Client: A histidine sits among the greasy side chains on the sheet of my target, a nuclear transport factor 2 family protein from Alphaproteobacteria. The target sequence is: MTLHQIAGALVAHCRAGTEAEALDSLYAPDAVSVEMAEIPGLARKTRGLDGIRAKHAWWAANFTVHASAVEGPFLHQPDRFAVIFDVDATHRESGRREAMREVALYTLREGRIIREEFFGIPPGAGSGGA

My starting minibinder, 68 residues long, is: MSRRRRLSAEELEHLIELVRDYAERGGIRVFRRFIRRWRESGQLEAAEELARAIFGDELFERLKRELE

Here is the predicted structure of the unmutated complex.
Amino acid sequence: MTLHQIAGALVAHCRAGTEAEALDSLYAPDAVSVEMAEIPGLARKTRGLDGIRAKHAWWAANFTVHASAVEGPFLHQPDRFAVIFDVDATHRESGRREAMREVALYTLREGRIIREEFFGIPPGAGSGGA
Amino acid sequence: MSRRRRLSAEELEHLIELVRDYAERGGIRVFRRFIRRWRESGQLEAAEELARAIFGDELFERLKRELE
Repeated sequence: MTLHQIAGALVAHCRAGTEAEALDSLYAPDAVSVEMAEIPGLARKTRGLDGIRAKHAWWAANFTVHASAVEGPFLHQPDRFAVIFDVDATHRESGRREAMREVALYTLREGRIIREEFFGIPPGAGSGGA
Repeated sequence: MSRRRRLSAEELEHLIELVRDYAERGGIRVFRRFIRRWRESGQLEAAEELARAIFGDELFERLKRELE
């Protein structure tokens, strides 16, 4: 898949709430997920799709999403693209509700995502991608 | 060993500006404006990390030398 095709597909999955399908179809098996800051309960770097799926499950278990939006894709040729996520969510245990915004930067190799990096997520919120 | 922190609202806004402009214009002018703004604000280390992620190390180091 080309950069344009992967970037478009990723955004479409995020808007449709089908991120699990994106992981199966668009990512390399050993892809790395990186958080800019340390987040309690999450490693800064997560290697491999099983770990990334666990991050998604952690998010779903701990947060109620009230609204989300996806801006992009922003193509950074030849092998990167960015997406901007807006999320309004409540951390279930604390009851704290926050409107959050983050930038996600994706790096491709050989037609697959090998790295995702998230910028701007507050501690305890996890990645905002879904 | 570096202690990473959350981006401030201002830092995040600058990153968003760079992300959009690089996709559209992709150039040394965007990089120069970005680095100058952050140098003047005293936030250069955070700016360098974000700029490396976007431009890649080789282009970033070349552009950084041009500002010295």

How do they meet?

Consultant: Every structure and binding verdict here comes from computation, not experiment. The binder's first helix lies across the target's sheet, reaching that histidine, His76, along with Phe74, Ile84 and Val103. Its third helix meets target Arg80 and Phe119. Each mutant is made from and compared with the template, meaning the best design so far.

Client: Is L15A with I54H predicted to be neutral for binding?

Consultant: No, it's highly detrimental. In the template, binder Leu15 rests on target Val103 and Phe119, while binder Ile54 grazes target His76, Arg80 and Leu105. The mutant has no reliable placement. Alanine probably leaves a hydrophobic gap, though the histidine may contribute.

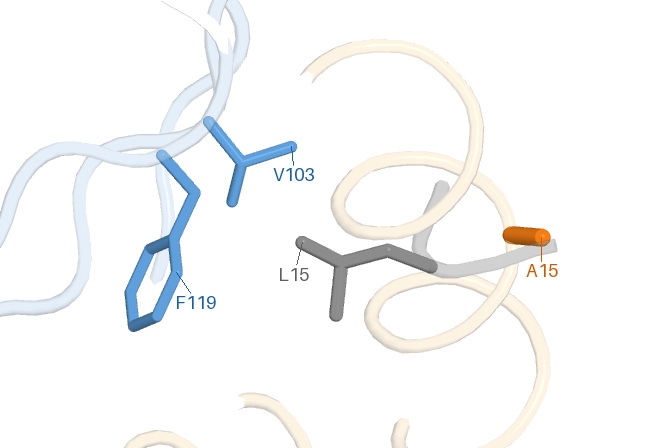
L15A overlaid on the template's pose near target Val103 and Phe119, with the old side chain gray, the new one orange and target residues blue. In every panel, a dashed line is a polar contact in that particular model; a bond that most other predictions lack is treated as absent in the text.

Client: Is predicted binding gained or reduced with R4Q and V19I?

Consultant: Reduced. Binder Arg4 lies against the like-charged target Arg44, and binder Val19 nestles among target Phe74, His76 and Ala82. The mutant's pose is uncertain. Glutamine should ease repulsion, so crowding by isoleucine is my tentative explanation.

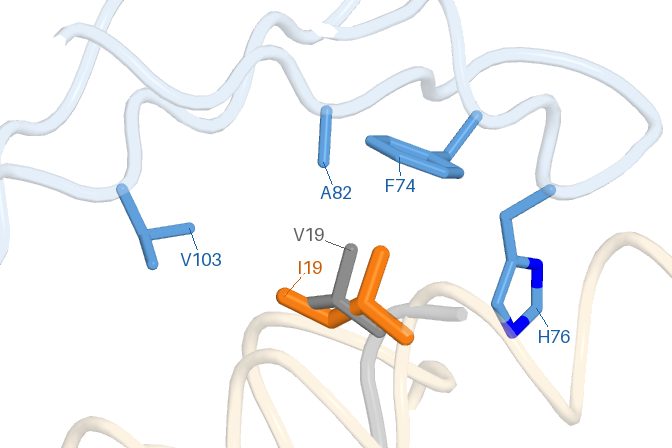
V19I beside target Phe74, His76, Ala82 and Val103.

Client: Is modelled binding preserved, improved or reduced following R6P and G27P?

Consultant: Greatly improved, and this becomes the template. Binder loop residue 6 trades contact with target Ile121 for a light brush with Ala37. Position 27, in the binder's second helix, has no lasting contact either way. Binder Val19 exchanges target Phe74 for Val103, and binder Arg20 gains target Ile84. Prolines restrict the backbone and may steady a useful shape, but neither earns separate credit.

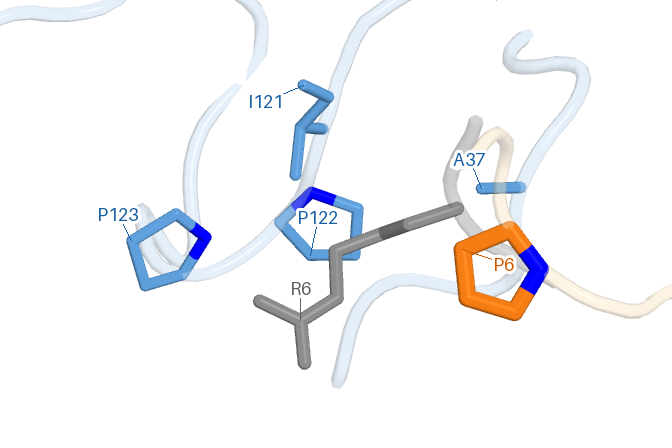
R6P near target Ala37, Ile121, Pro122 and Pro123.

Client: Up, down or flat: where do L15F and A23L send predicted binding?

Consultant: Far down. On the binder's first helix, Leu15 meets target Val103 and Phe119, and Ala23 meets target Phe74. No dependable complex emerges with both enlarged, perhaps because the bulk lifts the helix off the sheet.

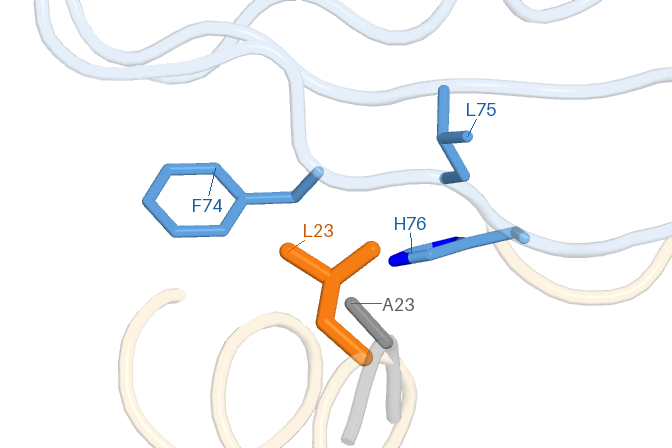
A23L overlaid on the template's pose near target Phe74, Leu75 and His76.

Client: Are L12R and A53Y predicted to strengthen or weaken binding?

Consultant: To weaken it severely. Binder Leu12 touches target Arg101, Gly120 and Ile121. Binder Ala53 sits against target Phe119 and shares a backbone hydrogen bond with target Arg80. The mutant's placement is unresolved; arginine could repel Arg101, and tyrosine may not fit alanine's space.

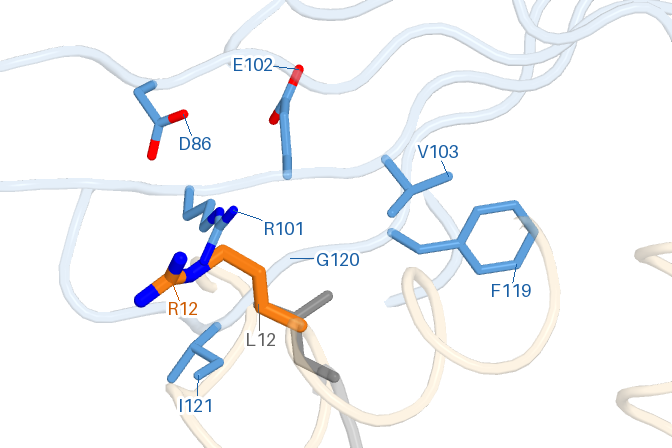
L12R overlaid on the template's pose near target Arg101, Phe119, Gly120 and Ile121.

Client: Does the mutant with L7Y and I54R hold on more tightly?

Consultant: Seemingly not; its modelled grip loosens sharply. Binder Leu7 reaches from a loop to target Phe119, and binder Ile54 has a backbone hydrogen bond with target Arg80. No convincing pose remains. A positive charge beside Arg80 or a bulky ring beside Phe119 could be responsible.

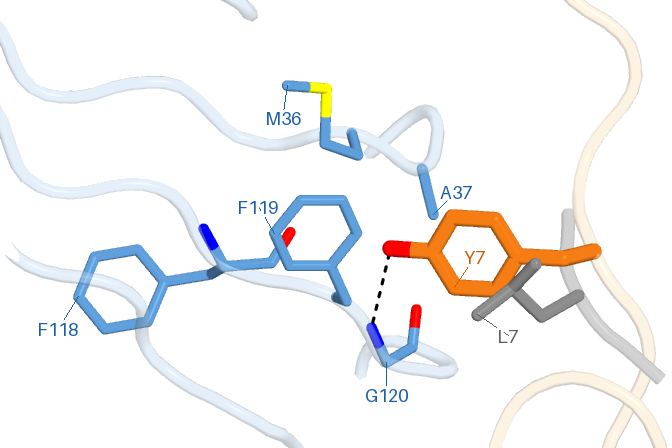
L7Y beside target Met36, Ala37 and Phe119.

Client: Is R4Q with L15E a neutral change in the predictions?

Consultant: No, it's very harmful. Binder Arg4 is merely near target Arg44, whereas binder Leu15 covers target Val103 and Phe119. The mutant cannot be placed with confidence. Burying glutamate against those nonpolar residues would be costly, making it the likelier cause.

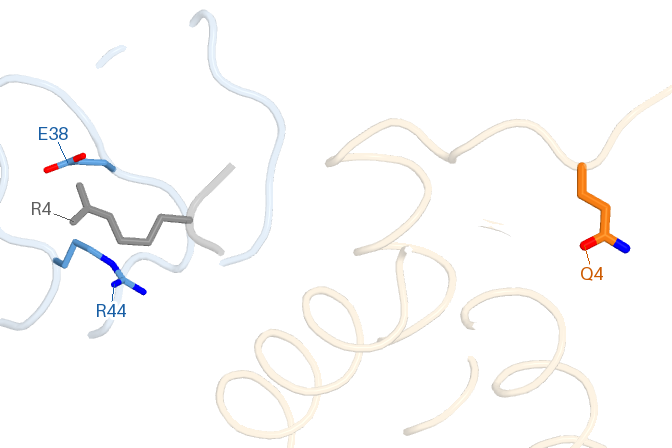
R4Q overlaid on the template's pose near target Glu38 and Arg44.

Client: Is computed binding gained or reduced with Y22H and L50I?

Consultant: Much reduced. Yet binder residue 22 still leans on target His76, and binder residue 50 on target Phe119. What disappears is the backbone hydrogen bond between binder Ile54 and target Arg80. Isoleucine branches close to the backbone and might nudge the third helix, but this pair doesn't isolate it.

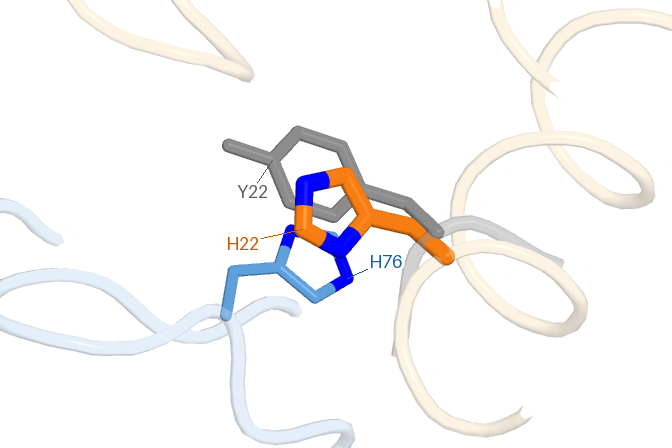
Y22H beside target His76.

Client: Following L12K and Y22L, is expected binding preserved, improved or reduced?

Consultant: Reduced by a wide margin. The template's Leu12 lies against target Arg101 and its Tyr22 against target His76, while the mutant finds no trustworthy pose. Lysine, like arginine earlier, brings positive charge toward Arg101, and losing the ring at 22 may also matter.

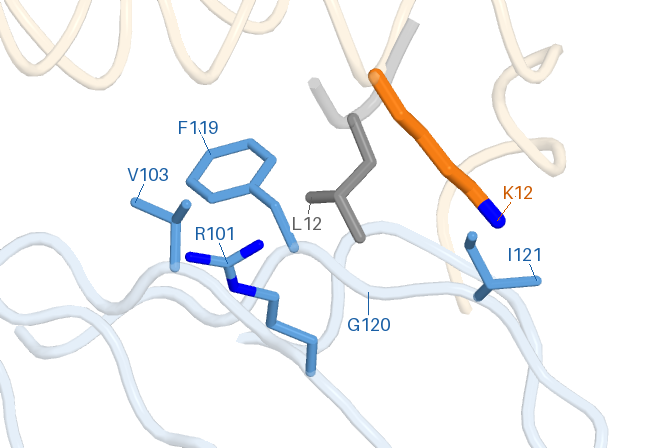
L12K overlaid on the template's pose near target Arg101, Gly120 and Ile121.

Client: Up, down or flat: what is the binding prediction for L7K with A9I?

Consultant: Steeply down. Binder Leu7 contacts target Phe119, and binder Ala9, in the first helix, only skims target Ile121. The new contacts can't be read reliably. Charged lysine is plausibly a poor substitute for leucine on this greasy patch.

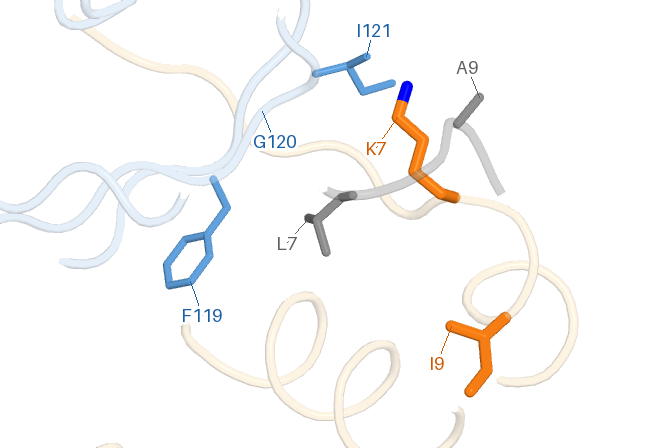
L7K and A9I overlaid on the template's pose near target Phe119, Gly120 and Ile121.

Client: Should Y22P and A53V strengthen or weaken binding?

Consultant: They're predicted to weaken it greatly. Binder Tyr22 normally meets target His76, and binder Ala53 fits against target Arg80 and Phe119. The mutant has no settled pose. Proline may disrupt the first helix, and valine may crowd the third helix's approach.

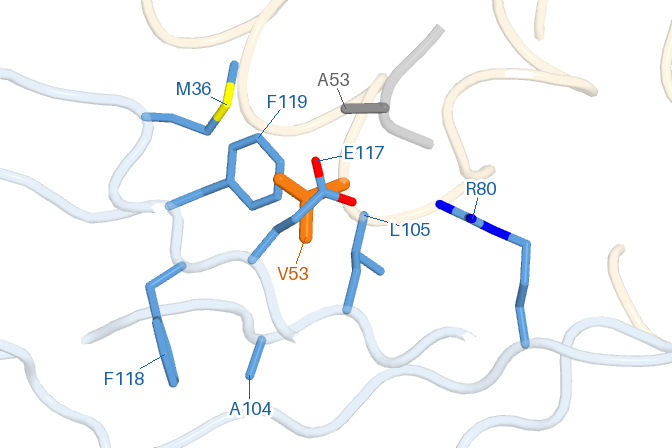
A53V overlaid on the template's pose near target Arg80, Leu105, Glu117 and Phe119.

Client: Does the binder hold on more tightly with Y22W and G26Q?

Consultant: Apparently not; its predicted hold is far looser. Binder Tyr22 touches target His76, while binder Gly26 sits in a loop without a steady partner. The mutant's position is unclear. Tryptophan may be too large to sit beside His76 without displacing its neighbours.

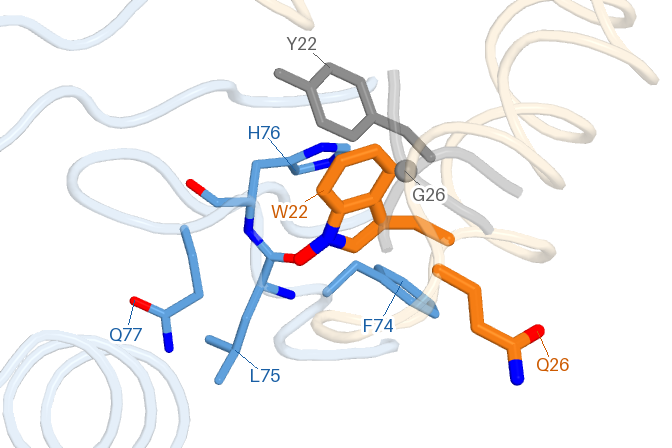
Y22W and G26Q near target Phe74, Leu75, His76 and Gln77.

Client: Are H14D and G26P neutral as far as computed binding goes?

Consultant: No, they're beneficial, and both join the template. Neither binder position, 14 in the first helix or 26 in the following loop, keeps contact with the target before or after. Contacts don't explain the gain, though a stiffer loop is one possibility.

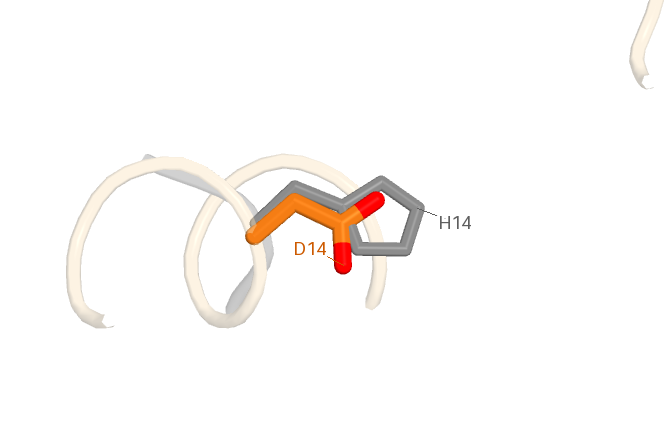
H14D, with no target residue close enough to draw.

Client: Is modelled binding gained or reduced with W38Y and A47G?

Consultant: Gained, so both are carried forward. These positions, in the binder's second and third helices, have no persistent target contact in either form, and binder Leu50 actually loses its contact with target Phe119. The helices may settle differently with smaller side chains, but the contacts offer no clear reason.

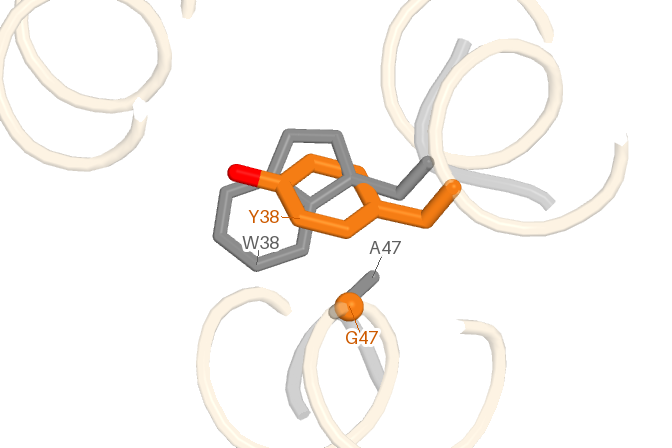
W38Y and A47G, with no target residue near enough to show.

Client: Is predicted binding preserved, improved or reduced following R4D and P6D?

Consultant: Preserved, and the template stays. Binder Asp4 removes the like-charge pairing with target Arg44 but scarcely reaches it. Binder residue 6 goes from brushing target Ala37 and Pro122 to resting on Pro122, and binder Leu12 picks up target Ile121. These loop positions appear tolerant.

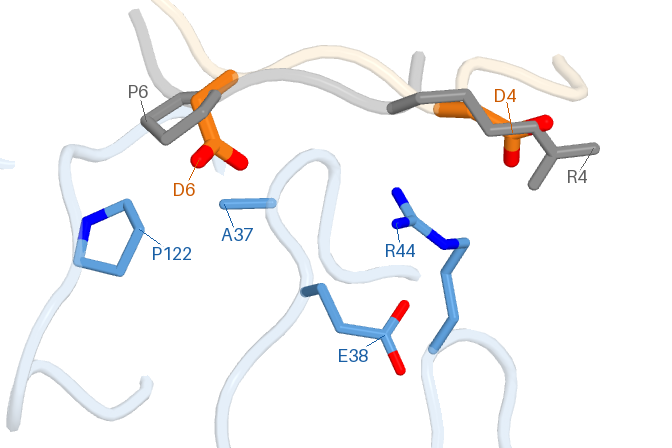
R4D and P6D near target Ala37, Glu38, Arg44 and Pro122.

Client: Up, down or flat: how do Y22W and Y38W affect expected binding?

Consultant: Down a long way. Where tyrosine meets only target His76, binder Trp22 hydrogen-bonds to it and also reaches target Arg80, Ala82 and Leu105. Binder Leu50 and Phe55 gain target Phe119 and His76, respectively. However, binder Val19 loses its packing and backbone hydrogen bond with His76, and binder Ala23 leaves target Phe74. The larger ring seems to unseat the first helix despite the added contacts. Restoring binder Trp38, still without a target contact, may cost something too.

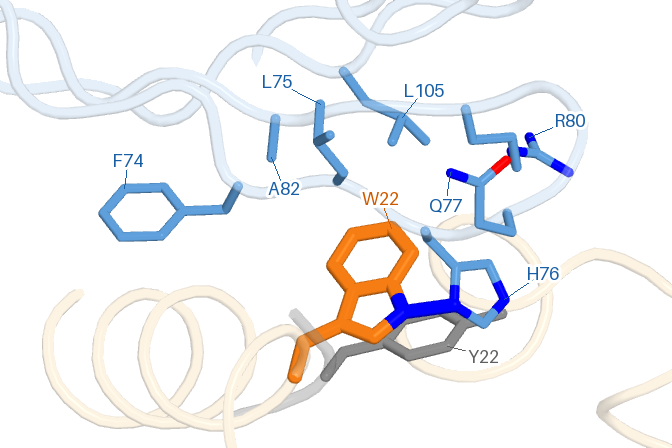
Y22W among target Phe74, His76, Arg80, Ala82 and Leu105.

Client: Are R3H and Y22H predicted to strengthen or weaken binding?

Consultant: Neither; predicted binding stays about the same, and the template is kept. Binder loop residue 3 loses a faint touch on target Arg44, and binder His22 keeps tyrosine's contact with target His76. That casts suspicion on L50I in the earlier pairing with Y22H, although the template differs now.

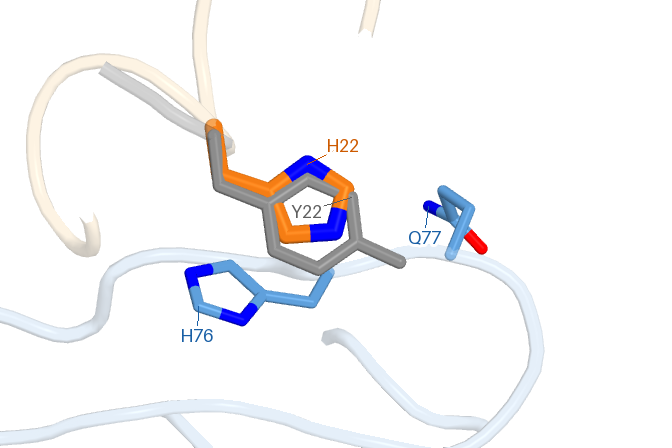
Y22H beside target His76 and Gln77.

Client: Does the mutant with P6M and R20H grip more tightly?

Consultant: Seemingly not; its computed grip loosens. Binder Arg20 forms a salt bridge with target Glu71 and lies along target Phe74 and Ile84, whereas histidine keeps only Phe74. Binder residue 6 shifts from target Ala37 and Pro122 to Ala125. Binder Leu7 also loses target Met36, and binder Val19 loses target Val103. The missing salt bridge is a plausible cause, though not an isolated one.

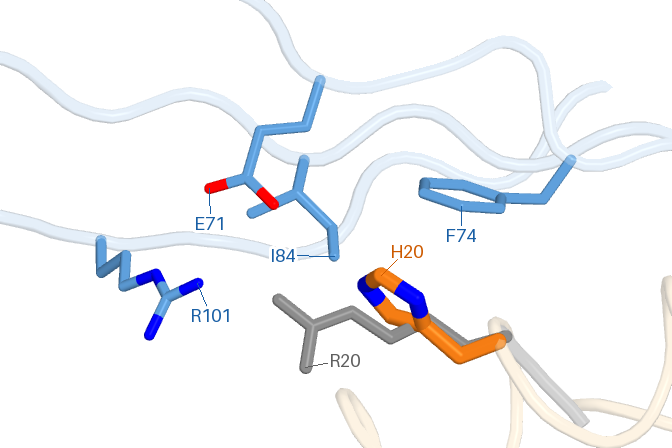
R20H near target Glu71, Phe74, Ile84 and Arg101.

Client: Which design comes out best overall?

Consultant: The template carrying R6P, H14D, G26P, G27P, W38Y and A47G. It has a confidently modelled interface and is predicted to bind far better than the start. Its sequence is: MSRRRPLSAEELEDLIELVRDYAERPPIRVFRRFIRRYRESGQLEAGEELARAIFGDELFERLKRELE

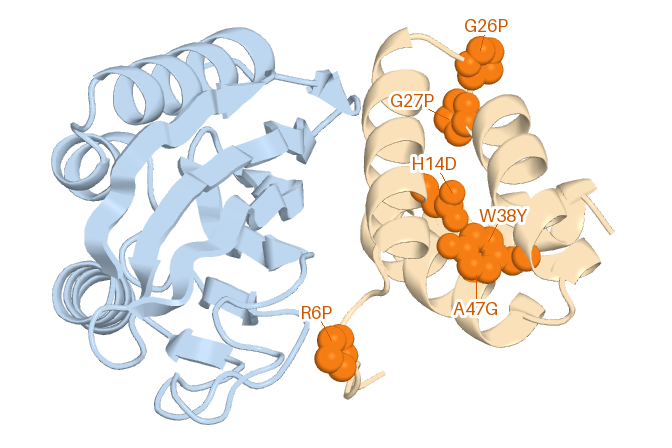
The final complex, with the target pale blue, the binder pale orange and side chains that differ from the start as orange spheres.

Client: What does this target want from a binder?

Consultant: The predictions favor medium-sized aliphatic side chains across its sheet: binder Leu7 on target Met36 and Phe119, binder Leu15 on target Val103 and Phe119, and binder Leu12 and Ile16 along target Arg101. Binder Val19 fits among target His76, Ala82, Ile84 and Val103, with a backbone hydrogen bond to His76.

They also favor a close approach, with the small binder Ala23 against target Phe74, and binder Ala53 and Ile54 touching target Phe119 while making backbone hydrogen bonds with target Arg80. Binder position 22 suits a single ring, tyrosine or, in the final template, histidine. Binder Glu13 and Arg20 supply salt bridges to target Arg101 and Glu71, respectively.

Because the mutations come in pairs, individual blame is inferred. Still, the predictions argue against charge at binder positions 7 and 15, positive charge at 12 and 54, resizing Leu15, replacing Arg20, and extra bulk at 19, 22, 23 and 53. They favor keeping that contact face intact and adjusting the framework around it, where all the retained mutations lie.